User: The target is a virulence factor domain-containing protein from Pseudomonadota, perhaps a single domain of it. What surrounds the tryptophan in its binding site?

Expert: That tryptophan sits on a strand, between a basic patch and a helical surface bearing methionines and a tyrosine. Every structure and binding effect here is a computed prediction, not a measurement.

User: I have a helical minibinder of 93 residues.

Target: MGKLIKVFWRDIPSHIIFKTKSGRFKKQMSPRFAEAIDRAAMRAGKGSSDAYMADWRRDIKNIKVDDPESIVDREIEILETLFSDDILEKTVKAKGLKDK

Starting binder: SAEVLRLFRSEGGLRFIELVERIRGVLERYGDSDDEEAVVERIMAVVREFYAERGLPPPPDEDIRAFAEILRDFSPDDLLRLAIMVRRLARPN

Folding the sequences together gives this model.
């Protein structure tokens, strides 16, 4: 049993952590995501540093996995595939908000 | 919104960068620890010390903890990137 944690700014993923009793496994999304977050935050506007920090969020799920070292890689791959360059650019232009 | 961050807007985020540098030090030393609560507590202590050094009342403990829990999960390098963004968003151009 462990906690799968995904860190987002608004709807843009930043990094993924899997925590167990025996350790934590953490990986960053590829660099284009950090760049996208910065661009989206700048588009959202100046004078909104409180809003910027308030929009960092954690998505937490308690799960059992057979191979804790690989779950983070798999979740990274899912999100990298979901956010094609075109989709990520659209999300940036929408100030970090994904289409519903 | 995080109450911790409201006090840094008046200085264009510069004090937040100073706070983040101290938090980076905690994460460089202790970020791989299995004792998650101890790491969060160390970050909270840094925040409280930061306020006390400046003669300011600290935010409520629940706000300090929420802030620490978010930053706990950042890499040391990503913390600096975040602090620079806070500074940019806090300053008028």
């Amino acid at each position: 049993m462990g906690k799968l944690i995904k860190v987002f700014w608004r709807d843009i993923p930043s990094h993924i952590i899997f925590k167990t009793k025996s350790g934590r496994f953490k990986k960053q999304m590829s660099p284009r995501f950090a760049e996208a977050i910065d661009r989206a935050a700048m588009r959202a506007g100046k004078g909104s540093s409180d809003a910027y920090m308030a929009d960092w969020r954690r998505d937490i799920k308690n799960i059992k996995v057979d191979d804790p070292e690989s779950i983070v890689d798999r979740e990274i791959e899912i999100l990298e595939t979901l956010f094609s360059d075109d989709i990520l650019e659209k999300t940036v232009k929408a100030k970090g908000l994904k289409d519903k | 919104s995080a109450e911790v961050l409201r006090l840094f807007r008046s200085e264009g985020g510069l004090r937040f960068i100073e706070l983040v540098e101290r938090i980076r030090g905690v994460l460089e030393r202790y970020g791989d620890s299995d004792d998650e609560e101890a790491v969060v507590e160390r970050i909270m202590a840094v925040v409280r010390e930061f306020y006390a050094e400046r003669g300011l009342p600290p935010p409520p403990d629940e706000d300090i903890r929420a802030f620490a829990e978010i930053l706990r999960d950042f890499s040391p390098d990503d913390l600096l990137r975040l602090a620079i963004m806070v500074r940019r968003l806090a300053r008028p151009n």

Mutated residues are the binder's, and their partners the target's. The first step combines Arg6 to Met, Glu69 to Leu, Arg72 to Glu and Asp73 to Asn. Arg6 grazes Asp50, Glu69 pairs with Arg58, Arg72 lies against Arg24, and Asp73 forms salt bridges with Lys19, Arg24 and Arg58. What happens?

Expert: Predicted binding is about unchanged, so the parent sequence, the best so far, stays. Glu72 turns a repulsion into a salt bridge with Arg24, while Leu69 and Asn73 keep only uncharged contacts. These effects may cancel.

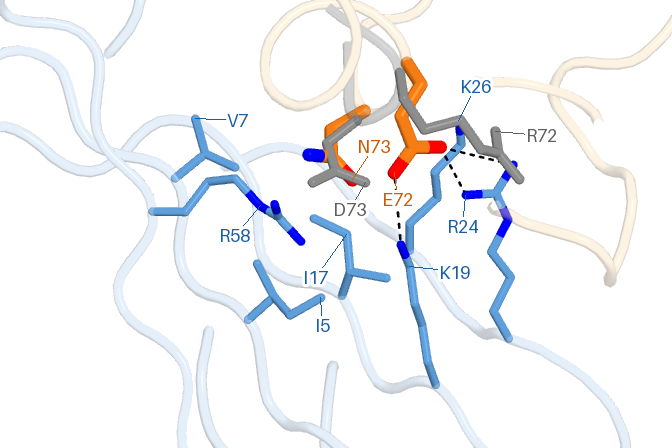
Asp73 to Asn and Arg72 to Glu near target Lys19, Arg24 and Arg58, with old side chains gray, new ones orange and the target blue. Throughout, dashed lines are the polar contacts of just the one model drawn; the discussion ignores those that don't recur across predictions.

User: Next come Arg9 to Val, Arg72 to Ser, Leu82 to Phe and Leu89 to His. Arg9 touches Asp50 and Arg72 touches Arg24. On helix 5, Leu82 meets Met53 and Trp56, and Leu89 nestles among Ala41, Met42, Ser49 and Tyr52.

Expert: A large predicted loss follows, with no reliable placement of the binder. Polar histidine may suit that mostly nonpolar pocket poorly, though any of the mutations could contribute.

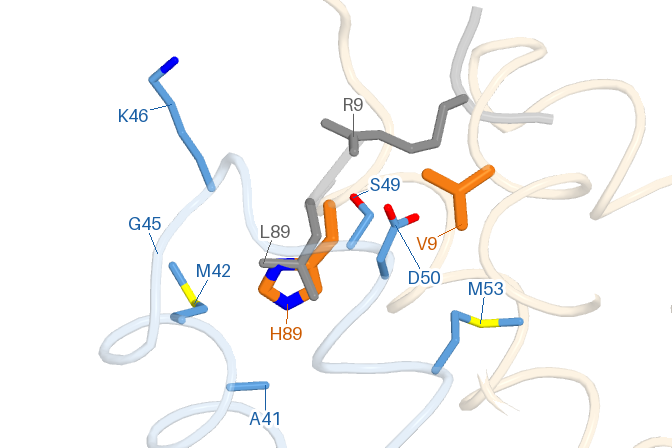
Leu89 to His and Arg9 to Val near target Met42, Ser49 and Asp50.

User: What about Arg6 to Leu, Asp34 to Tyr, Arg81 to Tyr and Ala90 to Val? Arg81 touches Ala34 and pairs with Asp38; the others only skim the target.

Expert: This is expected to be a much weaker binder. Tyr34 reaches Lys21 and Ser22, but Tyr81 keeps only Ala34. Losing the salt bridge to Asp38 is a plausible cost.

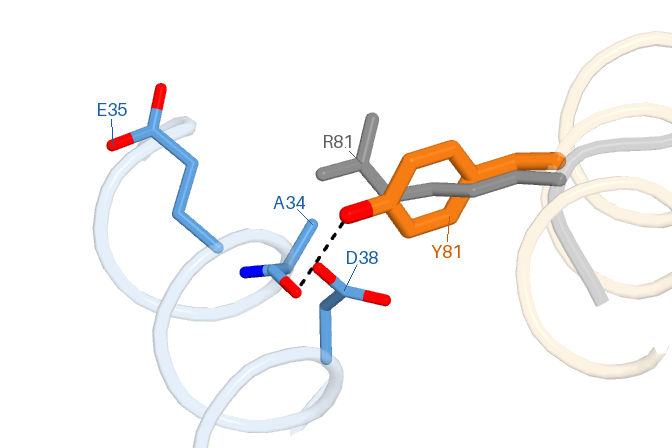
Arg81 to Tyr beside target Ala34 and Asp38.

User: And Glu36 to Lys, Asp78 to Lys and Arg81 to Phe? Glu36 pairs with Lys19 and Arg24, Asp78 hydrogen-bonds to Gln28, and Arg81 pairs with Asp38.

Expert: The predicted loss is large, and the complex is too uncertain to read. Lys36 probably faces repulsion from the basic patch, and phenylalanine cannot form a salt bridge.

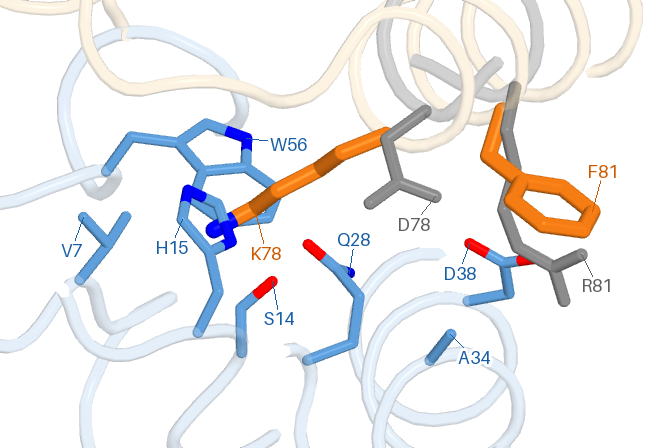
Asp78 to Lys and Arg81 to Phe, overlaid on the parent's pose, near target Gln28 and Asp38.

User: Now Glu36 to Gln, Arg72 to Asp and Val86 to Met. The first two adjoin Arg24, and Val86 rests against Tyr52 and Met53.

Expert: A weaker binder is expected. Asp72 pairs with Arg24, but Gln36 forms no salt bridges, and the binder's Asp73 loses Arg24. Met86 adds Ser49. The new charge pair may not repay those lost.

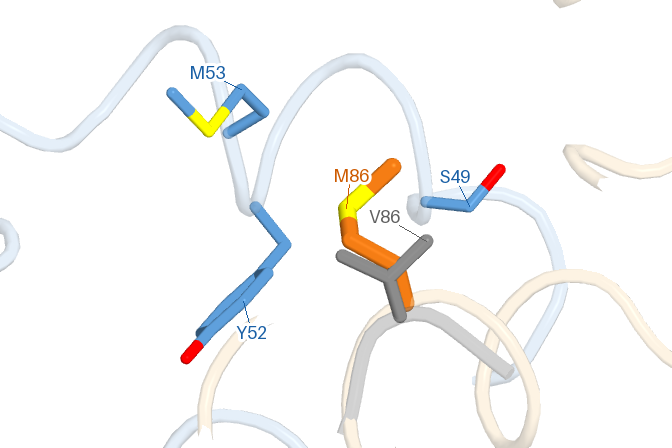
Val86 to Met beside target Ser49, Tyr52 and Met53.

User: Take Ile70 to Leu, Asp73 to Val, Leu82 to Val and Leu89 to Val. Ile70 touches Trp56 and Arg58, Asp73 engages the basic patch, and the leucines span the surface from Met42 to Trp56.

Expert: That brings a large predicted loss. Val73 keeps backbone hydrogen bonds to His15 and Lys26 but no salt bridges, Leu70 loses Arg58, and Val89 falls short of Met42. Lost charge pairing and looser packing may add up.

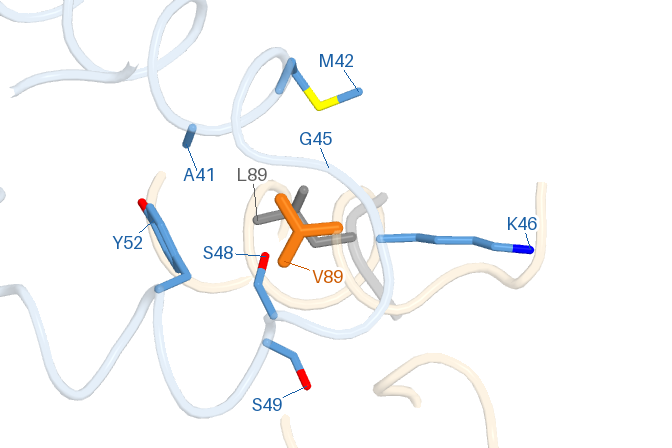
Leu89 to Val among target Ala41, Met42, Ser49 and Tyr52.

User: How about Asp34 to Asn, Asp73 to Glu and Val86 to Ile? Asp34 brushes Ser22 and Gly23, Asp73 touches Ile17 amid its salt bridges, and Val86 meets Tyr52 and Met53.

Expert: The result is a large predicted gain, and this becomes the parent sequence. Glu73 keeps the salt bridges while its longer chain also reaches Ile5 and Val7. Ile86 offers the same partners more nonpolar surface, and Asn34 stays peripheral. Better filling probably helps, although no mutation is isolated.

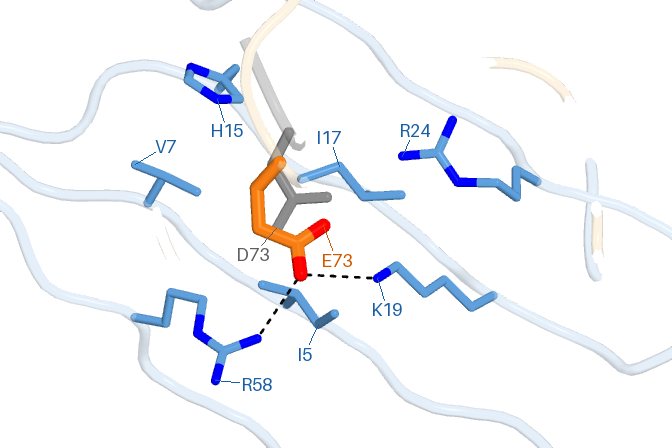
Asp73 to Glu among target Ile5, Val7, Lys19, Arg24 and Arg58.

User: From there, Asn34 to His, Glu73 to Asp and Met85 to Arg? Asn34 is at the rim, Glu73 reaches Ile5 and Val7, and Met85 lies against Asp38, Met42 and Tyr52.

Expert: Expect a much weaker binder. Asp73 keeps the salt bridges but loses Ile5 and Val7. Arg85 pairs with Asp38 and leaves Met42, while the binder's Arg81 loses Asp38. The arginines may compete for one partner.

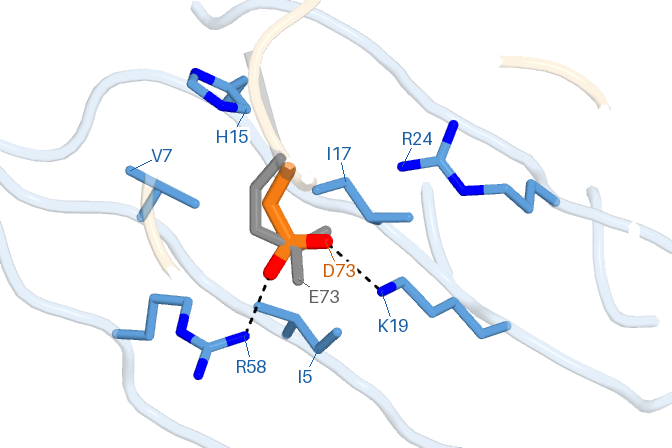
Glu73 to Asp near target Ile5, Val7 and Arg58.

User: Then Phe16 to Leu, Ile70 to Arg and Arg72 to Gln. These touch Met53, Trp56 and Arg24, respectively.

Expert: There is a predicted loss. Leu16 still meets Met53 and Gln72 removes a repulsion, but Arg70 trades Trp56 for backbone hydrogen bonds to Met53 and Ala54. The binder's Glu36 and Glu69 also lose charge pairings. Trp56 may prefer a nonpolar neighbor.

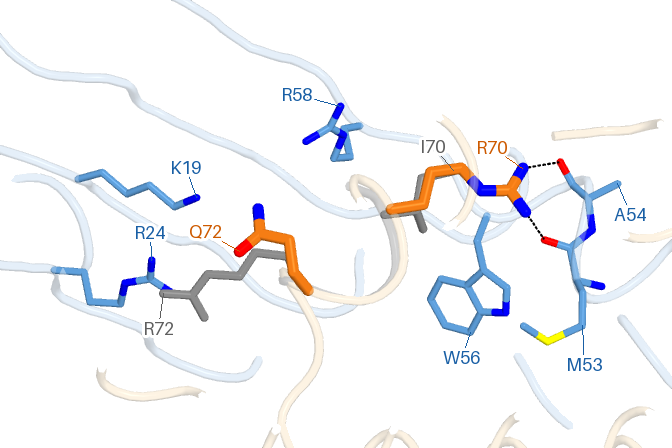
Ile70 to Arg and Arg72 to Gln near target Arg24, Met53 and Trp56.

User: Consider Glu69 to Thr, Ile70 to Leu and Leu82 to Phe. Glu69 pairs with Arg58, Ile70 meets Trp56, and Leu82 contacts Tyr52, Met53 and Trp56.

Expert: It is expected to be a far weaker binder. Thr69 hardly reaches Arg58, while Leu70 and Phe82 keep their partners. The binder's Glu73 loses Ile5 and its Phe74 loses Val7, so the bulkier Phe82 may shift the fit.

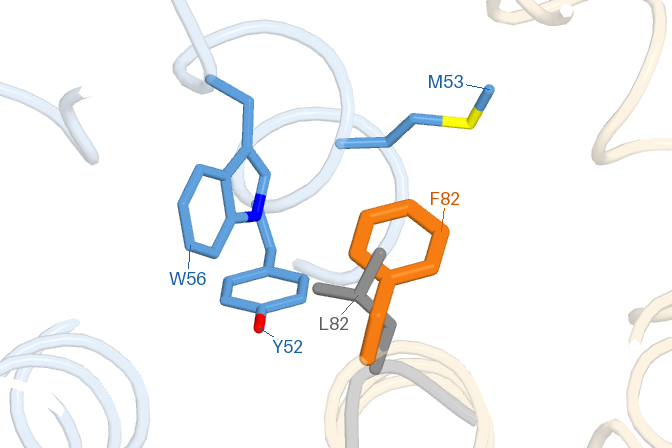
Leu82 to Phe against target Tyr52, Met53 and Trp56.

User: What of Glu36 to Lys, Arg81 to Phe, Arg88 to Ala and Leu89 to Ala? Glu36 and Arg81 form salt bridges, Arg88 grazes Met42 and Lys46, and Leu89 fills the pocket by Tyr52.

Expert: No dependable complex emerges, and the predicted loss is large. The first two mutations remove complementary charges, and alanine probably leaves the pocket underfilled.

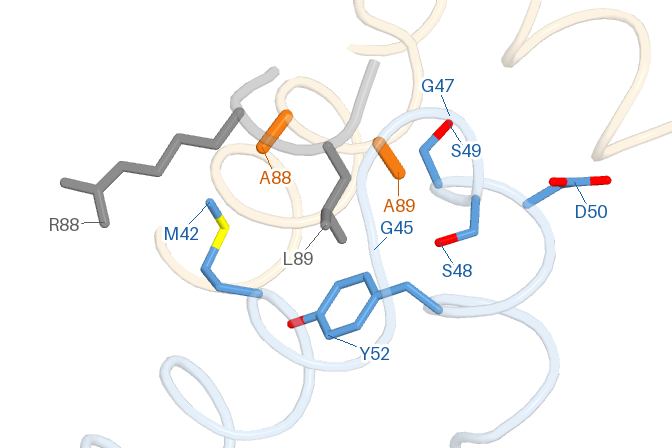
Leu89 to Ala and Arg88 to Ala, overlaid on the parent's pose, near target Met42 and Tyr52.

User: Next are Arg6 to His, Glu73 to Ala, Phe74 to Tyr and Leu89 to Ile. Arg6 has no lasting partner, Glu73 engages the basic patch, Phe74 touches Val7, His15 and Trp56, and Leu89 sits by Met42.

Expert: This gives a large predicted loss and an uncertain binding position. Alanine has neither glutamate's charge nor its reach, and the added hydroxyl at 74 or altered branching at 89 may fit badly.

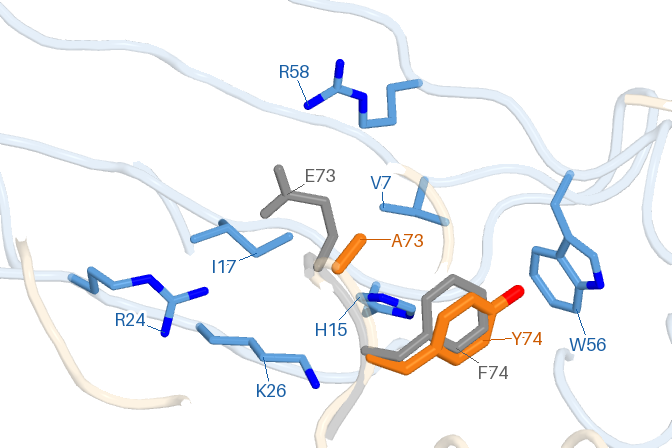
Glu73 to Ala and Phe74 to Tyr, overlaid on the parent's pose, near target Val7, His15 and Trp56.

User: And Ile70 to Ala, Phe74 to Gln and Ile86 to Glu? The first two flank Trp56, and Ile86 lies on Tyr52 and Met53.

Expert: A much weaker binder is expected, with no trustworthy arrangement. Each mutation removes nonpolar surface, and Glu86 would probably bury a charge.

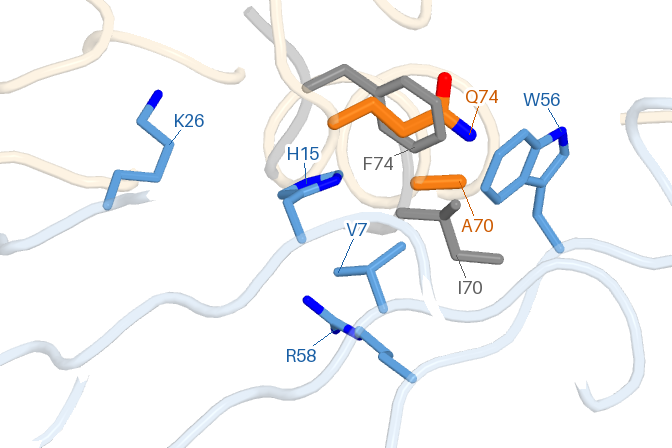
Phe74 to Gln and Ile70 to Ala near target Val7, His15 and Trp56.

User: Now Leu5 to Ile, Gly31 to Trp and Arg81 to Lys. Leu5 touches Asp50, Met53 and Ala54, Gly31 makes a backbone hydrogen bond to Arg24, and Arg81 pairs with Asp38.

Expert: The step is a predicted loss. Ile5 keeps its partners, and Trp31 swaps the hydrogen bond for contact with Arg24 and Lys26. Lys81 holds no steady contact, suggesting that charge alone cannot replace arginine's reach and shape.

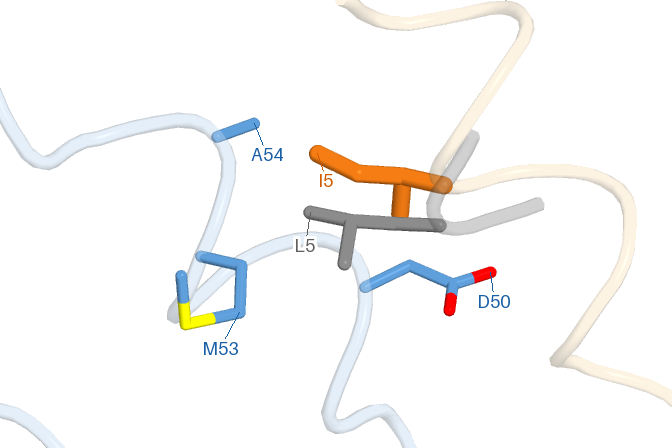
Leu5 to Ile beside target Asp50, Met53 and Ala54.

User: What about Ala2 to Val, Glu73 to Asp, Arg88 to Asn and Leu89 to Gln? Ala2 and Arg88 make little or no contact, Glu73 reaches Ile5 and Val7, and Leu89 meets Met42 and Tyr52.

Expert: The predicted loss is large, and the binder cannot be placed with confidence. Earlier designs with Asp73 do dock, which casts suspicion on polar Gln89.

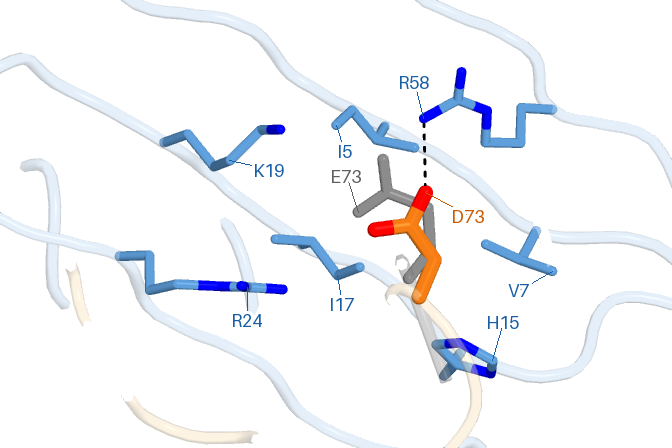
Glu73 to Asp near target Ile5, Val7, Lys19 and Arg24.

User: Then Gly31 to Ala, Glu69 to Ser and Ile86 to Leu? Gly31 hydrogen-bonds to Arg24, Glu69 pairs with Arg58, and Ile86 touches Tyr52 and Met53.

Expert: This is expected to be a much weaker binder. Ala31 loses the hydrogen bond and Ser69 the salt bridge, either of which may matter. Leu86 keeps its partners and adds Ser49, so contacts reveal no cost there.

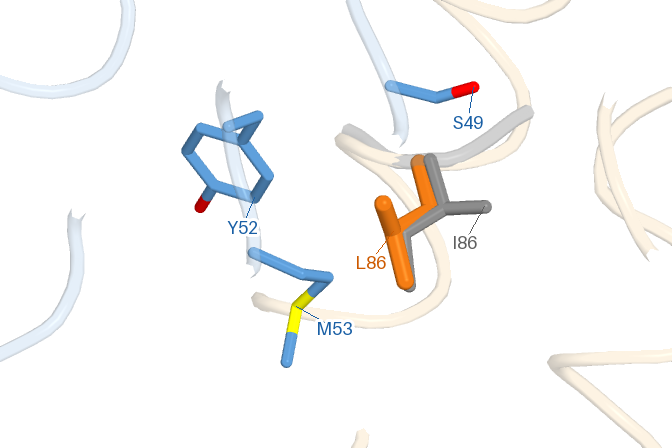
Ile86 to Leu beside target Ser49, Tyr52 and Met53.

User: How do Gly13 to Ser, Ile70 to Leu, Asp78 to Gln and Met85 to Leu fare? Gly13 has no steady partner, Ile70 meets Trp56, Asp78 bonds to Lys26 and Gln28, and Met85 touches Asp38, Met42 and Tyr52.

Expert: They yield a predicted gain and are carried forward. Gln78 hydrogen-bonds to His15 and Lys26, Leu70 adds Arg58, and Ser13 grazes Ser49. Leu85 keeps methionine's partners with a less flexible chain, which may help. Leu70 also appears in two losing steps, so credit stays with the combination.

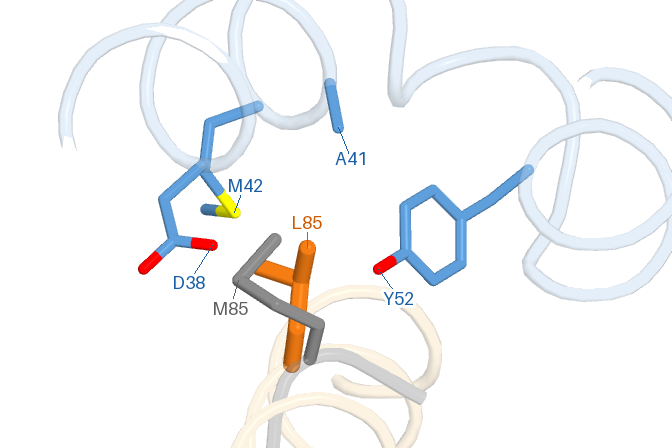
Met85 to Leu against target Asp38, Met42 and Tyr52.

User: Which design is best overall?

Expert: This last one, expected to be a far stronger binder than the start, with a confidently modelled interface. It carries Ser13, Asn34, Leu70, Glu73, Gln78, Leu85 and Ile86.

Final binder: SAEVLRLFRSEGSLRFIELVERIRGVLERYGDSNDEEAVVERIMAVVREFYAERGLPPPPDEDIRAFAELLREFSPDQLLRLAILIRRLARPN

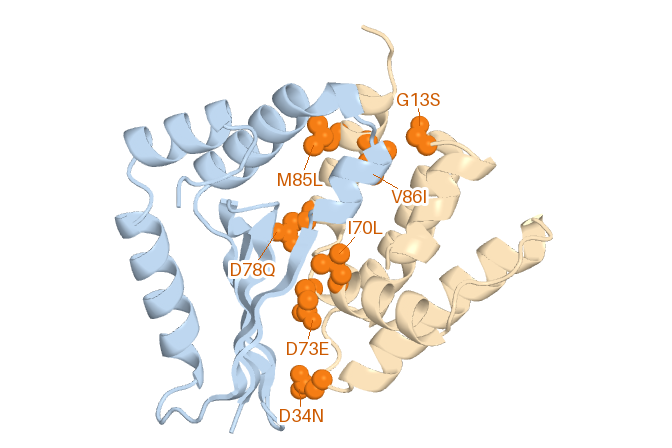
The final complex, with the target pale blue, the binder pale orange and side chains that differ from the start as orange spheres.

User: What does this target want from a binder?

Expert: The predictions favor leucines at binder positions 82, 85 and 89, with isoleucine at 86, covering target Met42, Tyr52 and Met53. Beside target Trp56, they favor the binder's Phe74 and leucine or isoleucine at 70.

For target Lys19, Arg24 and Arg58, they favor glutamates at binder positions 36, 69 and 73, the last also reaching target Ile5 and Val7. The binder's Arg81 suits target Asp38, and its Gln78 suits target His15 and Lys26.

Since mutations come in groups, each preference is an inference. On that basis, the predictions argue against replacing the binder's Gly31 or Arg81, lysine at 36, phenylalanine at 82, charges at 85 or 86, and smaller or polar side chains at 89.